# An antibody Fv against a DUF2267 protein

The target is a DUF2267 domain-containing protein from Arcobacter arenosus.

Target sequence: MPVPPEYRVAQQVFESFMKDAAIECNVQTTHMVYNIVVGVFHTFRRRLAFKEAIEFAYVLPPLILALFIAEWDVEEKQVPFKDREEMTKEVKSVRHEHNFSPDTAIINVATALRKHVNIRDFDNYLSKLSKEAQDYWNTK

Starting heavy chain (HC) and light chain (LC), each numbered sequentially: VH: EVQLVESGGGLVQPGGSLRLSCAASGFSLDDYAIHWVRKAPGKGLEWVARIFADGGTTRYADSVKGRFTISADTSKNTAYLQMNSLRAEDTAVYYCSRDMDIGSAALAYWGQGTLVTVSS VL: DIQMTQSPSSLSASVGDRVTITCRASQDINYFLAWYQEKPGKAPKLLIYSADDLQSGVPSRFSGSRSGTDFTLTISSLQPEDFATYYCQQLKSYPYTFGQGTKVEIK

Here is the predicted structure of the unmutated complex.
């Protein structure tokens, strides 16, 4: 039985996303960008209700979805969106001693992510979320 | 230990200016937003302004926008509130405050306040 | 701007009484609400954050709750040191507005 196409290419899509994120963040390896991507994803996830976070994850490719939901304390309370510079400090705090996040990390990861999602599905789901949630992923 | 110490309050005539200082210790201003909150006589608490020194982003209440300027000198670990065109309704005790944790919003740390009196 | 309507503006109570103070937000603020205690000549003190989480060092007689946009601070058995003014503050979005305050006085 053939595996559905999105699962057959899941590793390739994940690696390509990580490579694009590394280029955007101006770091040399996907290992270096891993903590940056985790920081950007989990900073956003903390701002969503549990149902919202799961539904957002559904618009991501399979292994990117897995990274978004990894290491999740589902009992954590939501925190409010803050200005981007404050949330970038939160992104930088993820594994602080191994995190090489630029000040532009959120935009950089968003730019890479948008190359690897169905953009209509992604933007359609974001439109159901708060303006602050939409602004988080805005690259313009 | 986190500490915030306000200074620079005093008596000033309407239309005058004052600069308040908030000296921080036990943490770096690079990492946290600093807020100014005031309490006028016979009134409640009012949020006034906030700065996040890393990146220089500021926010103001409408009641002070255009008259007050919040700033920070991270080399001195000190925030400032420049108050211009002062009015009688700006008479208050002014507190500086910091958020609880990175990512959290509650104002967990407060200075003792400095009194500003705007009177003829 | 999000407005916080706090009630009552004042109340009188005796030591040992159960005291309830309410705050209503003009729009949804999720759990992003804090409660503060203020005494004359002293800085405000954080009691409750995230609507119902007790700040470290705050006695367990203080509790918070949320029902939609209605928030409640409860003091289960009022103590002499609890006579103060209490404020709620929304923390969803700037400006971080406060309620008008509730003064708790001795009966």
């Amino acid at each position: 039985m053939p595996v559905p196409p999105e699962y057959r290419v899941a590793q390739q899509v994940f690696e390509s996303f990580m490579k694009d994120a590394a280029i955007e963040c101006n770091v040399q390896t996907t290992h270096m960008v891993y903590n940056i991507v985790v920081g950007v994803f989990h900073t956003f996830r903390r701002r969503l209700a549990f149902k919202e976070a799961i539904e957002f994850a559904y618009v991501l490719p399979p292994l990117i979805l897995a990274l978004f939901i990894a290491e999740w304390d589902v009992e954590e309370k939501q925190v409010p969106f803050k200005d981007r510079e404050e949330m970038t400090k939160e992104v930088k705090s993820v594994r602080h001693e191994h995190n090489f996040s630029p000040d532009t990390a959120i935009i950089n990861v968003a730019t890479a992510l948008r190359k690897h999602v169905n953009i209509r599905d992604f933007d359609n789901y974001l439109s159901k979320l708060s303006k602050e949630a939409q602004d988080y992923w805005n690259t313009k | 230990e986190v500490q915030l110490v306000e200074s620079g309050g005093g008596l000033v005539q309407p239309g005058g200016s004052l600069r308040l200082s908030c000296a921080a210790s036990g943490f770096s201003l690079d990492d946290y937003a600093i807020h100014w909150v005031r309490k006028a006589p016979g009134k409640g608490l009012e949020w006034v302004a906030r700065i996040f020194a890393d990146g220089g982003t500021t926010r103001y209440a409408d009641s002070v926008k255009g008259r007050f300027t919040i700033s920070a000198d991270t080399s001195k670990n000190t925030a400032y509130l420049q108050m211009n065109s002062l009015r009688a309704e700006d008479t208050a005790v002014y507190y500086c405050s910091r958020d609880m944790d990175i990512g959290s919003a509650a104002l967990a740390y407060w200075g003792q306040g400095t009194l500003v009196t705007v009177s003829s | 701007d999000i407005q916080m309507t706090q009630s009552p503006s004042s109340l009188s109570a005796s030591v040992g009484d159960r005291v309830t103070i309410t705050c209503r937000a003009s729009q949804d603020i999720n759990y992003f609400l804090a409660w503060y205690q203020e005494k004359p000549g002293k800085a405000p003190k954080l009691l409750i954050y995230s609507a119902d989480d007790l700040q470290s060092g705050v006695p367990s007689r203080f509790s918070g709750s949320r029902s939609g946009t209605d928030f409640t601070l409860t003091i289960s058995s009022l103590q002499p040191e609890d006579f103060a003014t209490y404020y709620c503050q929304q923390l969803k979005s700037y400006p971080y507005t406060f309620g008008q305050g509730t003064k708790v006085e001795i009966k």

Every structure and outcome here is a computed prediction, not a laboratory measurement.

## The HC and LC binding loops

Round 1 changes HC Arg50 to His in CDR-H2 and LC Asn30 to Glu in CDR-L1. The starting design has no reliable placement on the target, so its contacts are unknown. With this pair, predicted binding gets worse, and the start remains the incumbent, or best design so far. Both substitutions make the binder more negative, but without a trustworthy pose the cause stays open.

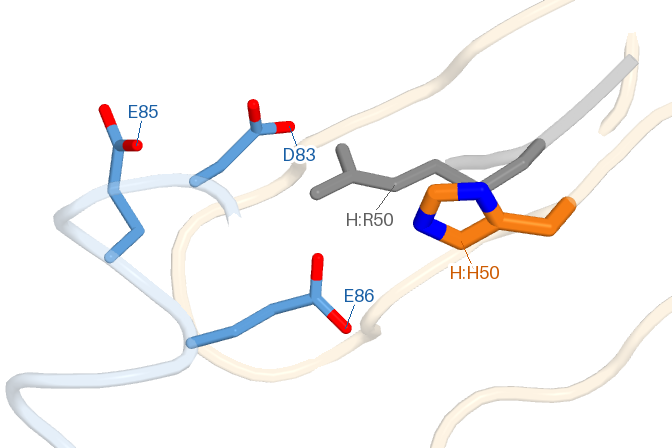
HC Arg50 to His, with the old side chain gray, the new one orange, and target Asp83, Glu85 and Glu86 blue. Each close-up shows one of several predicted models, with close polar atoms joined by dashes; the text goes by what most predictions agree on, which may be fewer bonds.

Round 2 changes HC Ile102 to Glu in CDR-H3 and LC Phe32 to Leu in CDR-L1. Following these substitutions, the modelled complex shows impaired binding. Its geometry is still uncertain, and either the new charge or the lost ring could be responsible.

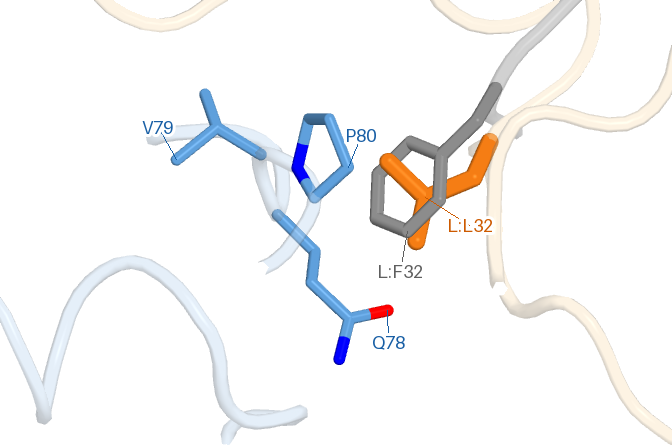
LC Phe32 to Leu, with target Gln78, Val79 and Pro80.

Round 3 changes LC Ser50 to Leu and LC Asp53 to Gly, both in CDR-L2. This form is predicted to grip the target less tightly. Two polar side chains are gone, but no dependable contacts explain the result.

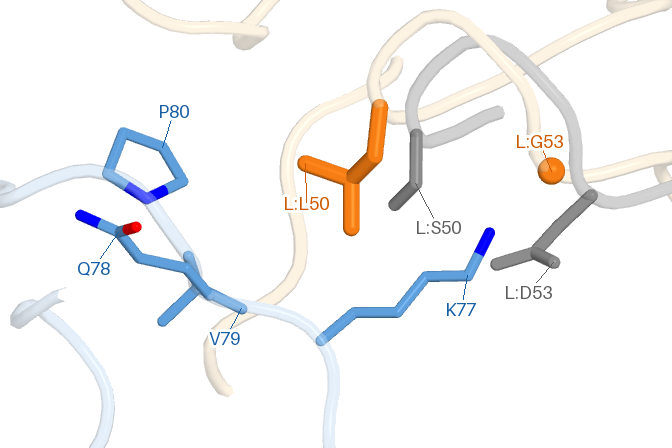
LC Ser50 to Leu and LC Asp53 to Gly, with target Lys77 through Pro80.

Round 4 changes HC Ala33 to Met in CDR-H1 and HC Ser104 to Thr in CDR-H3. The prediction classifies this mutant as affinity-reducing. Both side chains grow, though whether they crowd anything is unknown.

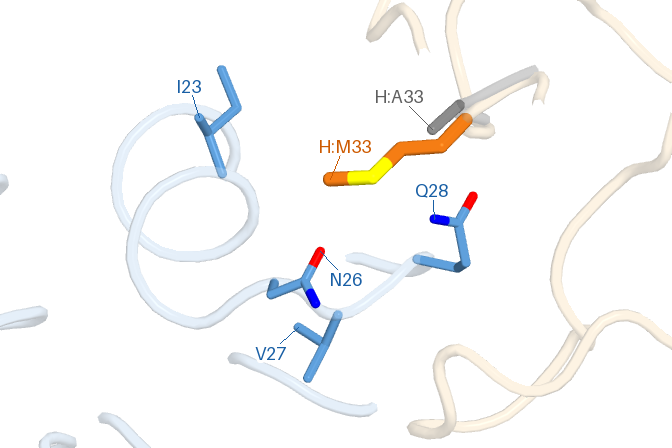
HC Ala33 to Met, with the old binder laid onto the new pose beside target Ile23, Asn26, Val27 and Gln28.

Round 5 changes HC Arg50 to Asn and LC Phe32 to Pro. Here, computed binding gets worse. The binder loses a positive charge and an aromatic ring, and its placement remains unresolved.

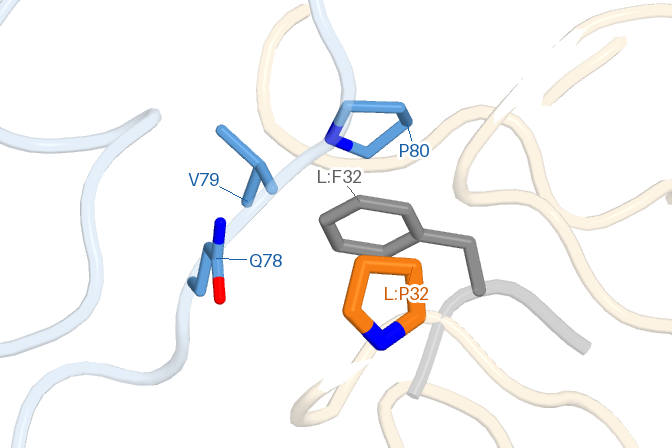
LC Phe32 to Pro, with target Gln78, Val79 and Pro80.

Round 6 changes LC Phe32 to Pro alone. Following this substitution, the complex shows impaired predicted binding, so proline is unfavorable by itself. No clear pose emerges, but losing the ring or constraining the backbone may be the cost.

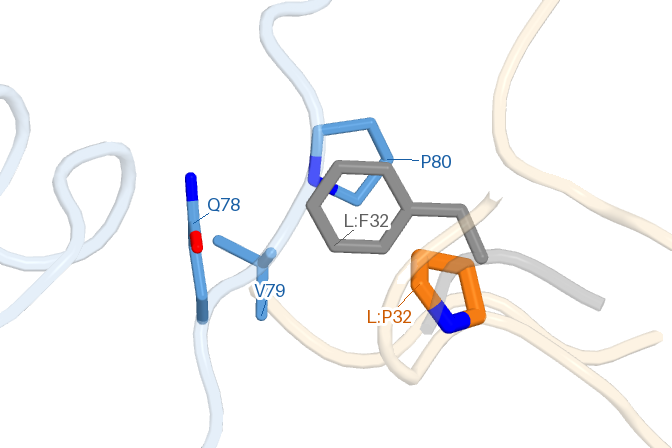
LC Phe32 to Pro, beside target Gln78 through Pro80.

Round 7 changes LC Tyr94 to Phe in CDR-L3. The Phe form is expected to hold the target less tightly. Only a hydroxyl is removed, and the uncertain structure cannot say why that matters.

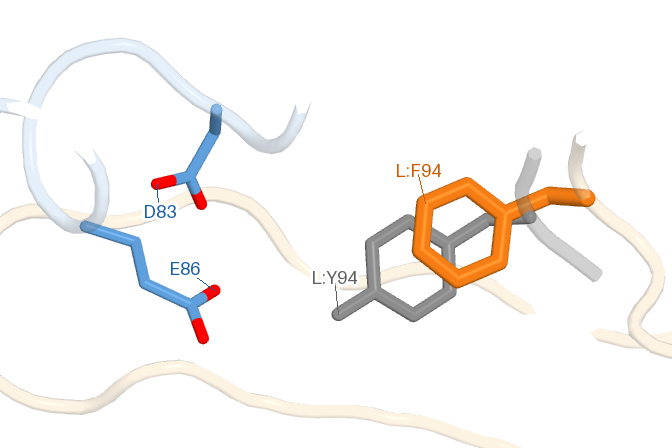
LC Tyr94 to Phe, with target Asp83 and Glu86.

## CDR-H3 and CDR-H1

Round 8 changes HC Gly103 to Asp in CDR-H3. This mutant is classed as affinity-reducing in the prediction. It has no settled pose either; Asp's charge or size may suit the position poorly.

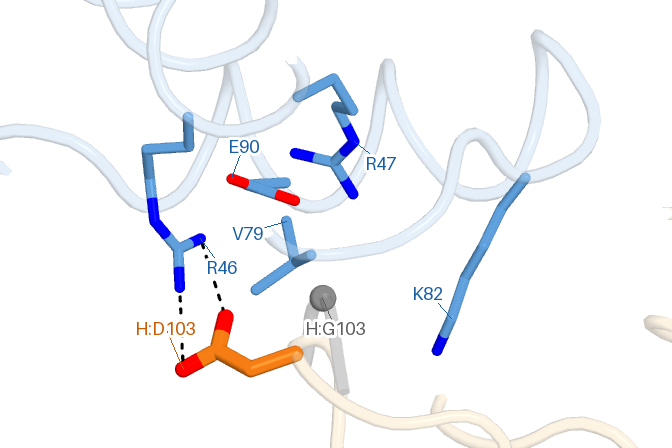
HC Gly103 to Asp, with target Arg46, Arg47, Val79, Lys82 and Glu90.

Round 9, still on the starting design, changes HC Asp30 to Asn in CDR-H1 and HC Gly103 to Ala. With this pair, predicted binding gets better, and the variant becomes the incumbent.

Contacts can now be read: HC Ala103 rests against target Val79, while HC Asn30 just grazes target Lys89. Alanine offers valine a small nonpolar partner and may steady the loop without Asp's charge, but neither substitution can take sole credit.

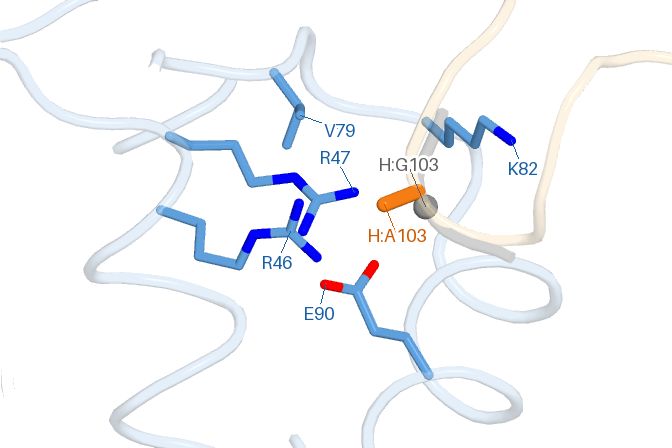
HC Gly103 to Ala, with target Arg46, Arg47, Val79, Lys82 and Glu90.

Round 10 changes HC Ile102 to Leu and HC Ser104 to His. Both old residues make backbone hydrogen bonds with target Lys82, and the isoleucine also lies against target Glu90. Following these substitutions, the modelled complex shows improved binding, and both are kept.

The backbone bonds persist. HC Leu102 reaches target Lys89 as well as Glu90, and HC His104 meets target Val79, although HC Arg50 stops packing against target Glu86. Broader packing by CDR-H3 probably outweighs that loss, since even charged side chains have carbon stems that leucine can cover.

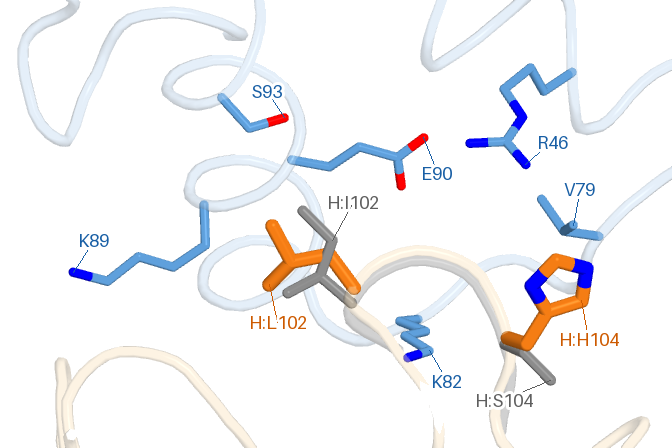
HC Ile102 to Leu and HC Ser104 to His, with target Val79, Lys82, Lys89 and Glu90.

Round 11 changes HC Ala108 to Gly, at a CDR-H3 position with no lasting target contact. The Gly form is predicted to grip more tightly and becomes the incumbent. Glycine makes no steady contact either, and LC Ser50 loses a backbone hydrogen bond with target Lys77. The contacts do not explain the gain; added flexibility might help the loop settle.

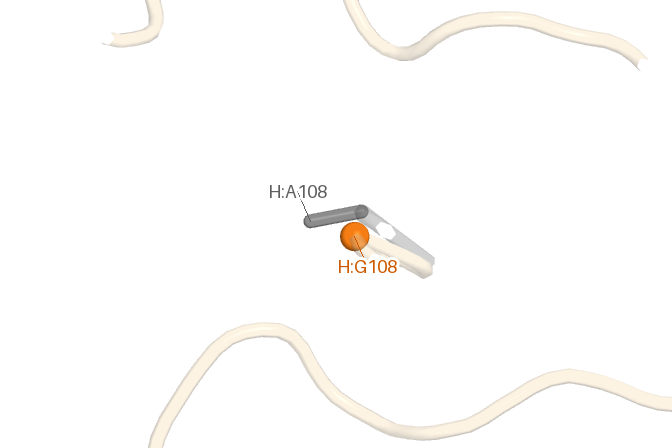
HC Ala108 to Gly, with no target residue close enough to draw.

## The aromatic positions LC 32 and HC 52

Round 12 changes LC Phe32 to Trp. The old ring lies across Gln78, Val79 and Pro80 in a target loop. The prediction classifies this mutant as strongly affinity-reducing, so Phe stays.

Trp touches the same residues, but LC Asn30 loses its hydrogen bond to target Gln78. New packing between LC Asp53 and target Lys77 does not compensate, nor does a new salt bridge from LC Lys92 to target Glu132. The larger ring plausibly shifts the light chain out of its preferred fit.

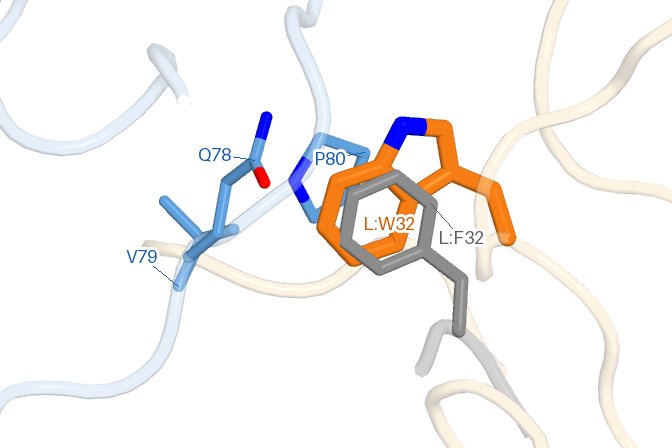
LC Phe32 to Trp, with target Gln78, Val79 and Pro80.

Round 13 changes HC Phe52 to Trp in CDR-H2 and LC Ser50 to Glu. The phenylalanine covers Glu85, Glu86 and Lys89 on a target helix, and the serine touches target Lys77. For this pair, computed binding gets much worse, and the incumbent stands.

Both new residues keep those partners, and LC Glu50 adds a backbone hydrogen bond with target Lys77, so the contacts leave the drop unexplained. Trp may be too bulky, or Glu may add too much negative charge beside LC Asp52 and Asp53.

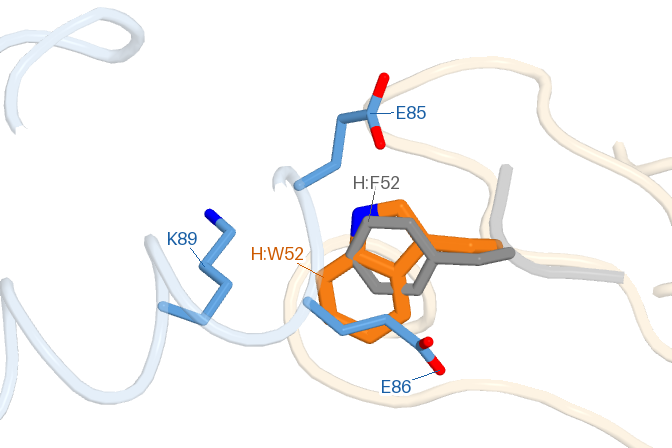
HC Phe52 to Trp, with target Glu85, Glu86 and Lys89.

Round 14 changes that same helix-facing ring alone, HC Phe52 to Tyr. Following this substitution, the complex shows impaired predicted binding. Tyr retains target Glu85 and Glu86 but no longer packs against Lys89. That lysine also loses its backbone hydrogen bond with HC Asn30 and its packing with HC Asp54, while the salt bridge from HC Arg59 to target Asp83 disappears. Accommodating one hydroxyl seems to disturb the surrounding network.

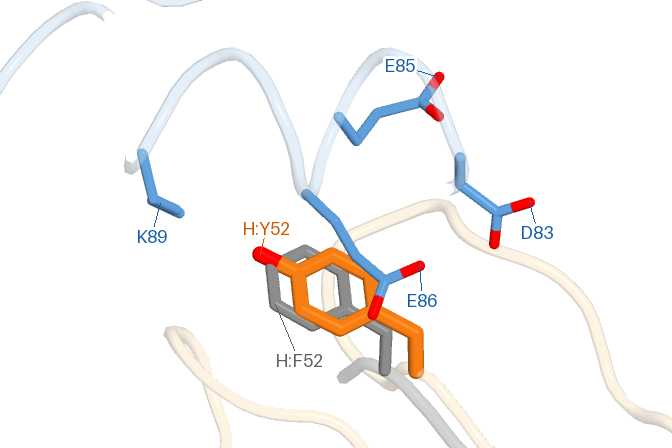
HC Phe52 to Tyr, with target Asp83, Glu85, Glu86 and Lys89.

## HC contacts around target Val79 and Lys89

Round 15 changes HC His104 back to Ser. The histidine sits against target Val79 and makes a backbone hydrogen bond with target Lys82. The Ser form is predicted to grip less tightly, so His stays.

Serine only brushes target Lys82, and HC Leu102 loses its packing with target Glu90, although HC Thr57 gains a hydrogen bond to target Glu85. This reversal isolates a contribution from histidine, whose ring probably both covers the valine and positions the loop.

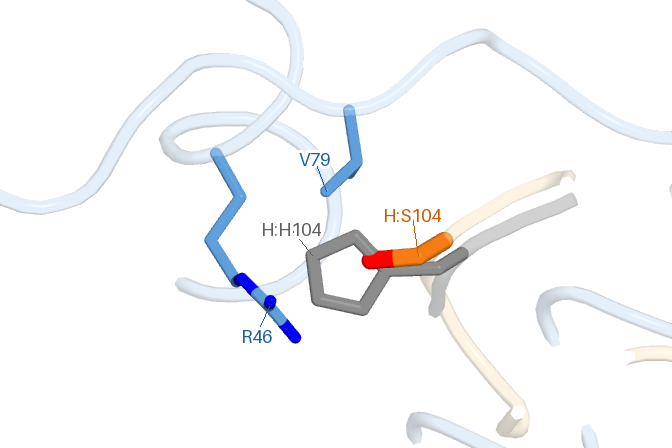
HC His104 to Ser, with target Arg46 and Val79.

Round 16 changes HC Asp31 to Asn in CDR-H1 and HC Phe52 to Ala. The aspartate forms a salt bridge with target Lys89, and the ring covers target Glu85, Glu86 and Lys89. The predicted classification is affinity-reducing, and neither substitution is kept.

HC Asn31 scarcely reaches the lysine, and HC Ala52 packs only against target Glu86. HC Asn30 loses its backbone bond with target Lys89, and HC Asp54 its packing there. HC Arg50 loses its salt bridge to target Asp83 and approaches the like-charged Lys82, while HC Ala53 gains a backbone hydrogen bond with target Glu86. Removing both charge and ring likely loosens the hold on the helix, though their shares cannot be separated.

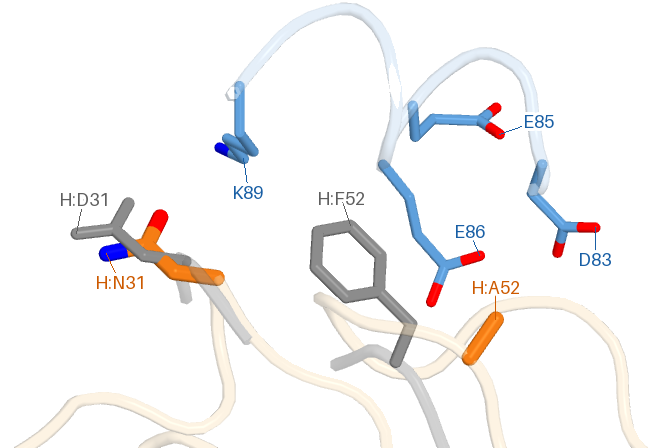
HC Phe52 to Ala and HC Asp31 to Asn, with target Asp83, Glu85, Glu86 and Lys89.

## The whole interface

The best design is the incumbent from round 11, carrying HC Asp30 to Asn, Ile102 to Leu, Gly103 to Ala, Ser104 to His and Ala108 to Gly. Its predicted binding is far better than the start's, and its modelled interface is moderately confident.

Final sequence: VH: EVQLVESGGGLVQPGGSLRLSCAASGFSLNDYAIHWVRKAPGKGLEWVARIFADGGTTRYADSVKGRFTISADTSKNTAYLQMNSLRAEDTAVYYCSRDMDLAHAALGYWGQGTLVTVSS VL: DIQMTQSPSSLSASVGDRVTITCRASQDINYFLAWYQEKPGKAPKLLIYSADDLQSGVPSRFSGSRSGTDFTLTISSLQPEDFATYYCQQLKSYPYTFGQGTKVEIK

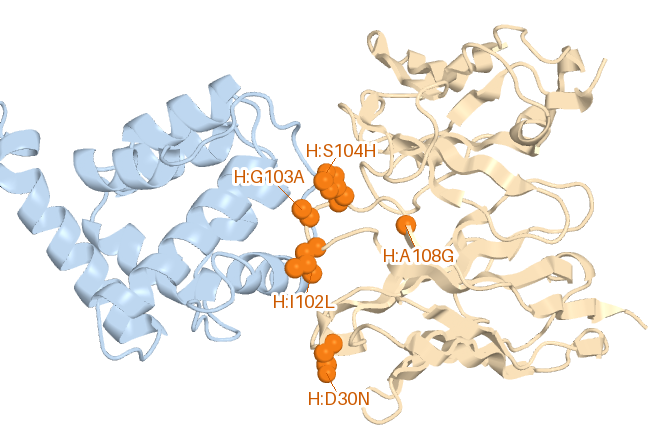
The final complex, with the target pale blue, the binder pale orange, and side chains that differ from the start as orange spheres.

The predictions favor a binder that covers the target loop from Lys77 to Asp83 and the adjoining helix through Glu90. In CDR-H3, they favor nonpolar Leu102, small Ala103 and the ring of His104, with backbone hydrogen bonds to target Lys82 and glycine at HC 108. Phenylalanine is the preferred residue among those tried at both HC 52 and LC 32.

Complementary charges surround this packing. Target Lys89 pairs with HC Asp31 and Asp54, target Lys82 with HC Asp99, and target Lys77 with LC Asp52 and Asp53. Target Asp83 pairs with HC Arg50 and Arg59, and target Glu86 with HC Arg50. None of these salt bridges is tested alone.

The predictions argue against Trp or Pro at LC 32, Phe at LC 94, Tyr at HC 52, Asp at HC 103 and Ser at HC 104. Evidence against Trp or Ala at HC 52 comes only from paired substitutions. Overall, they favor refining CDR-H3 while preserving both phenylalanines and their polar neighbors.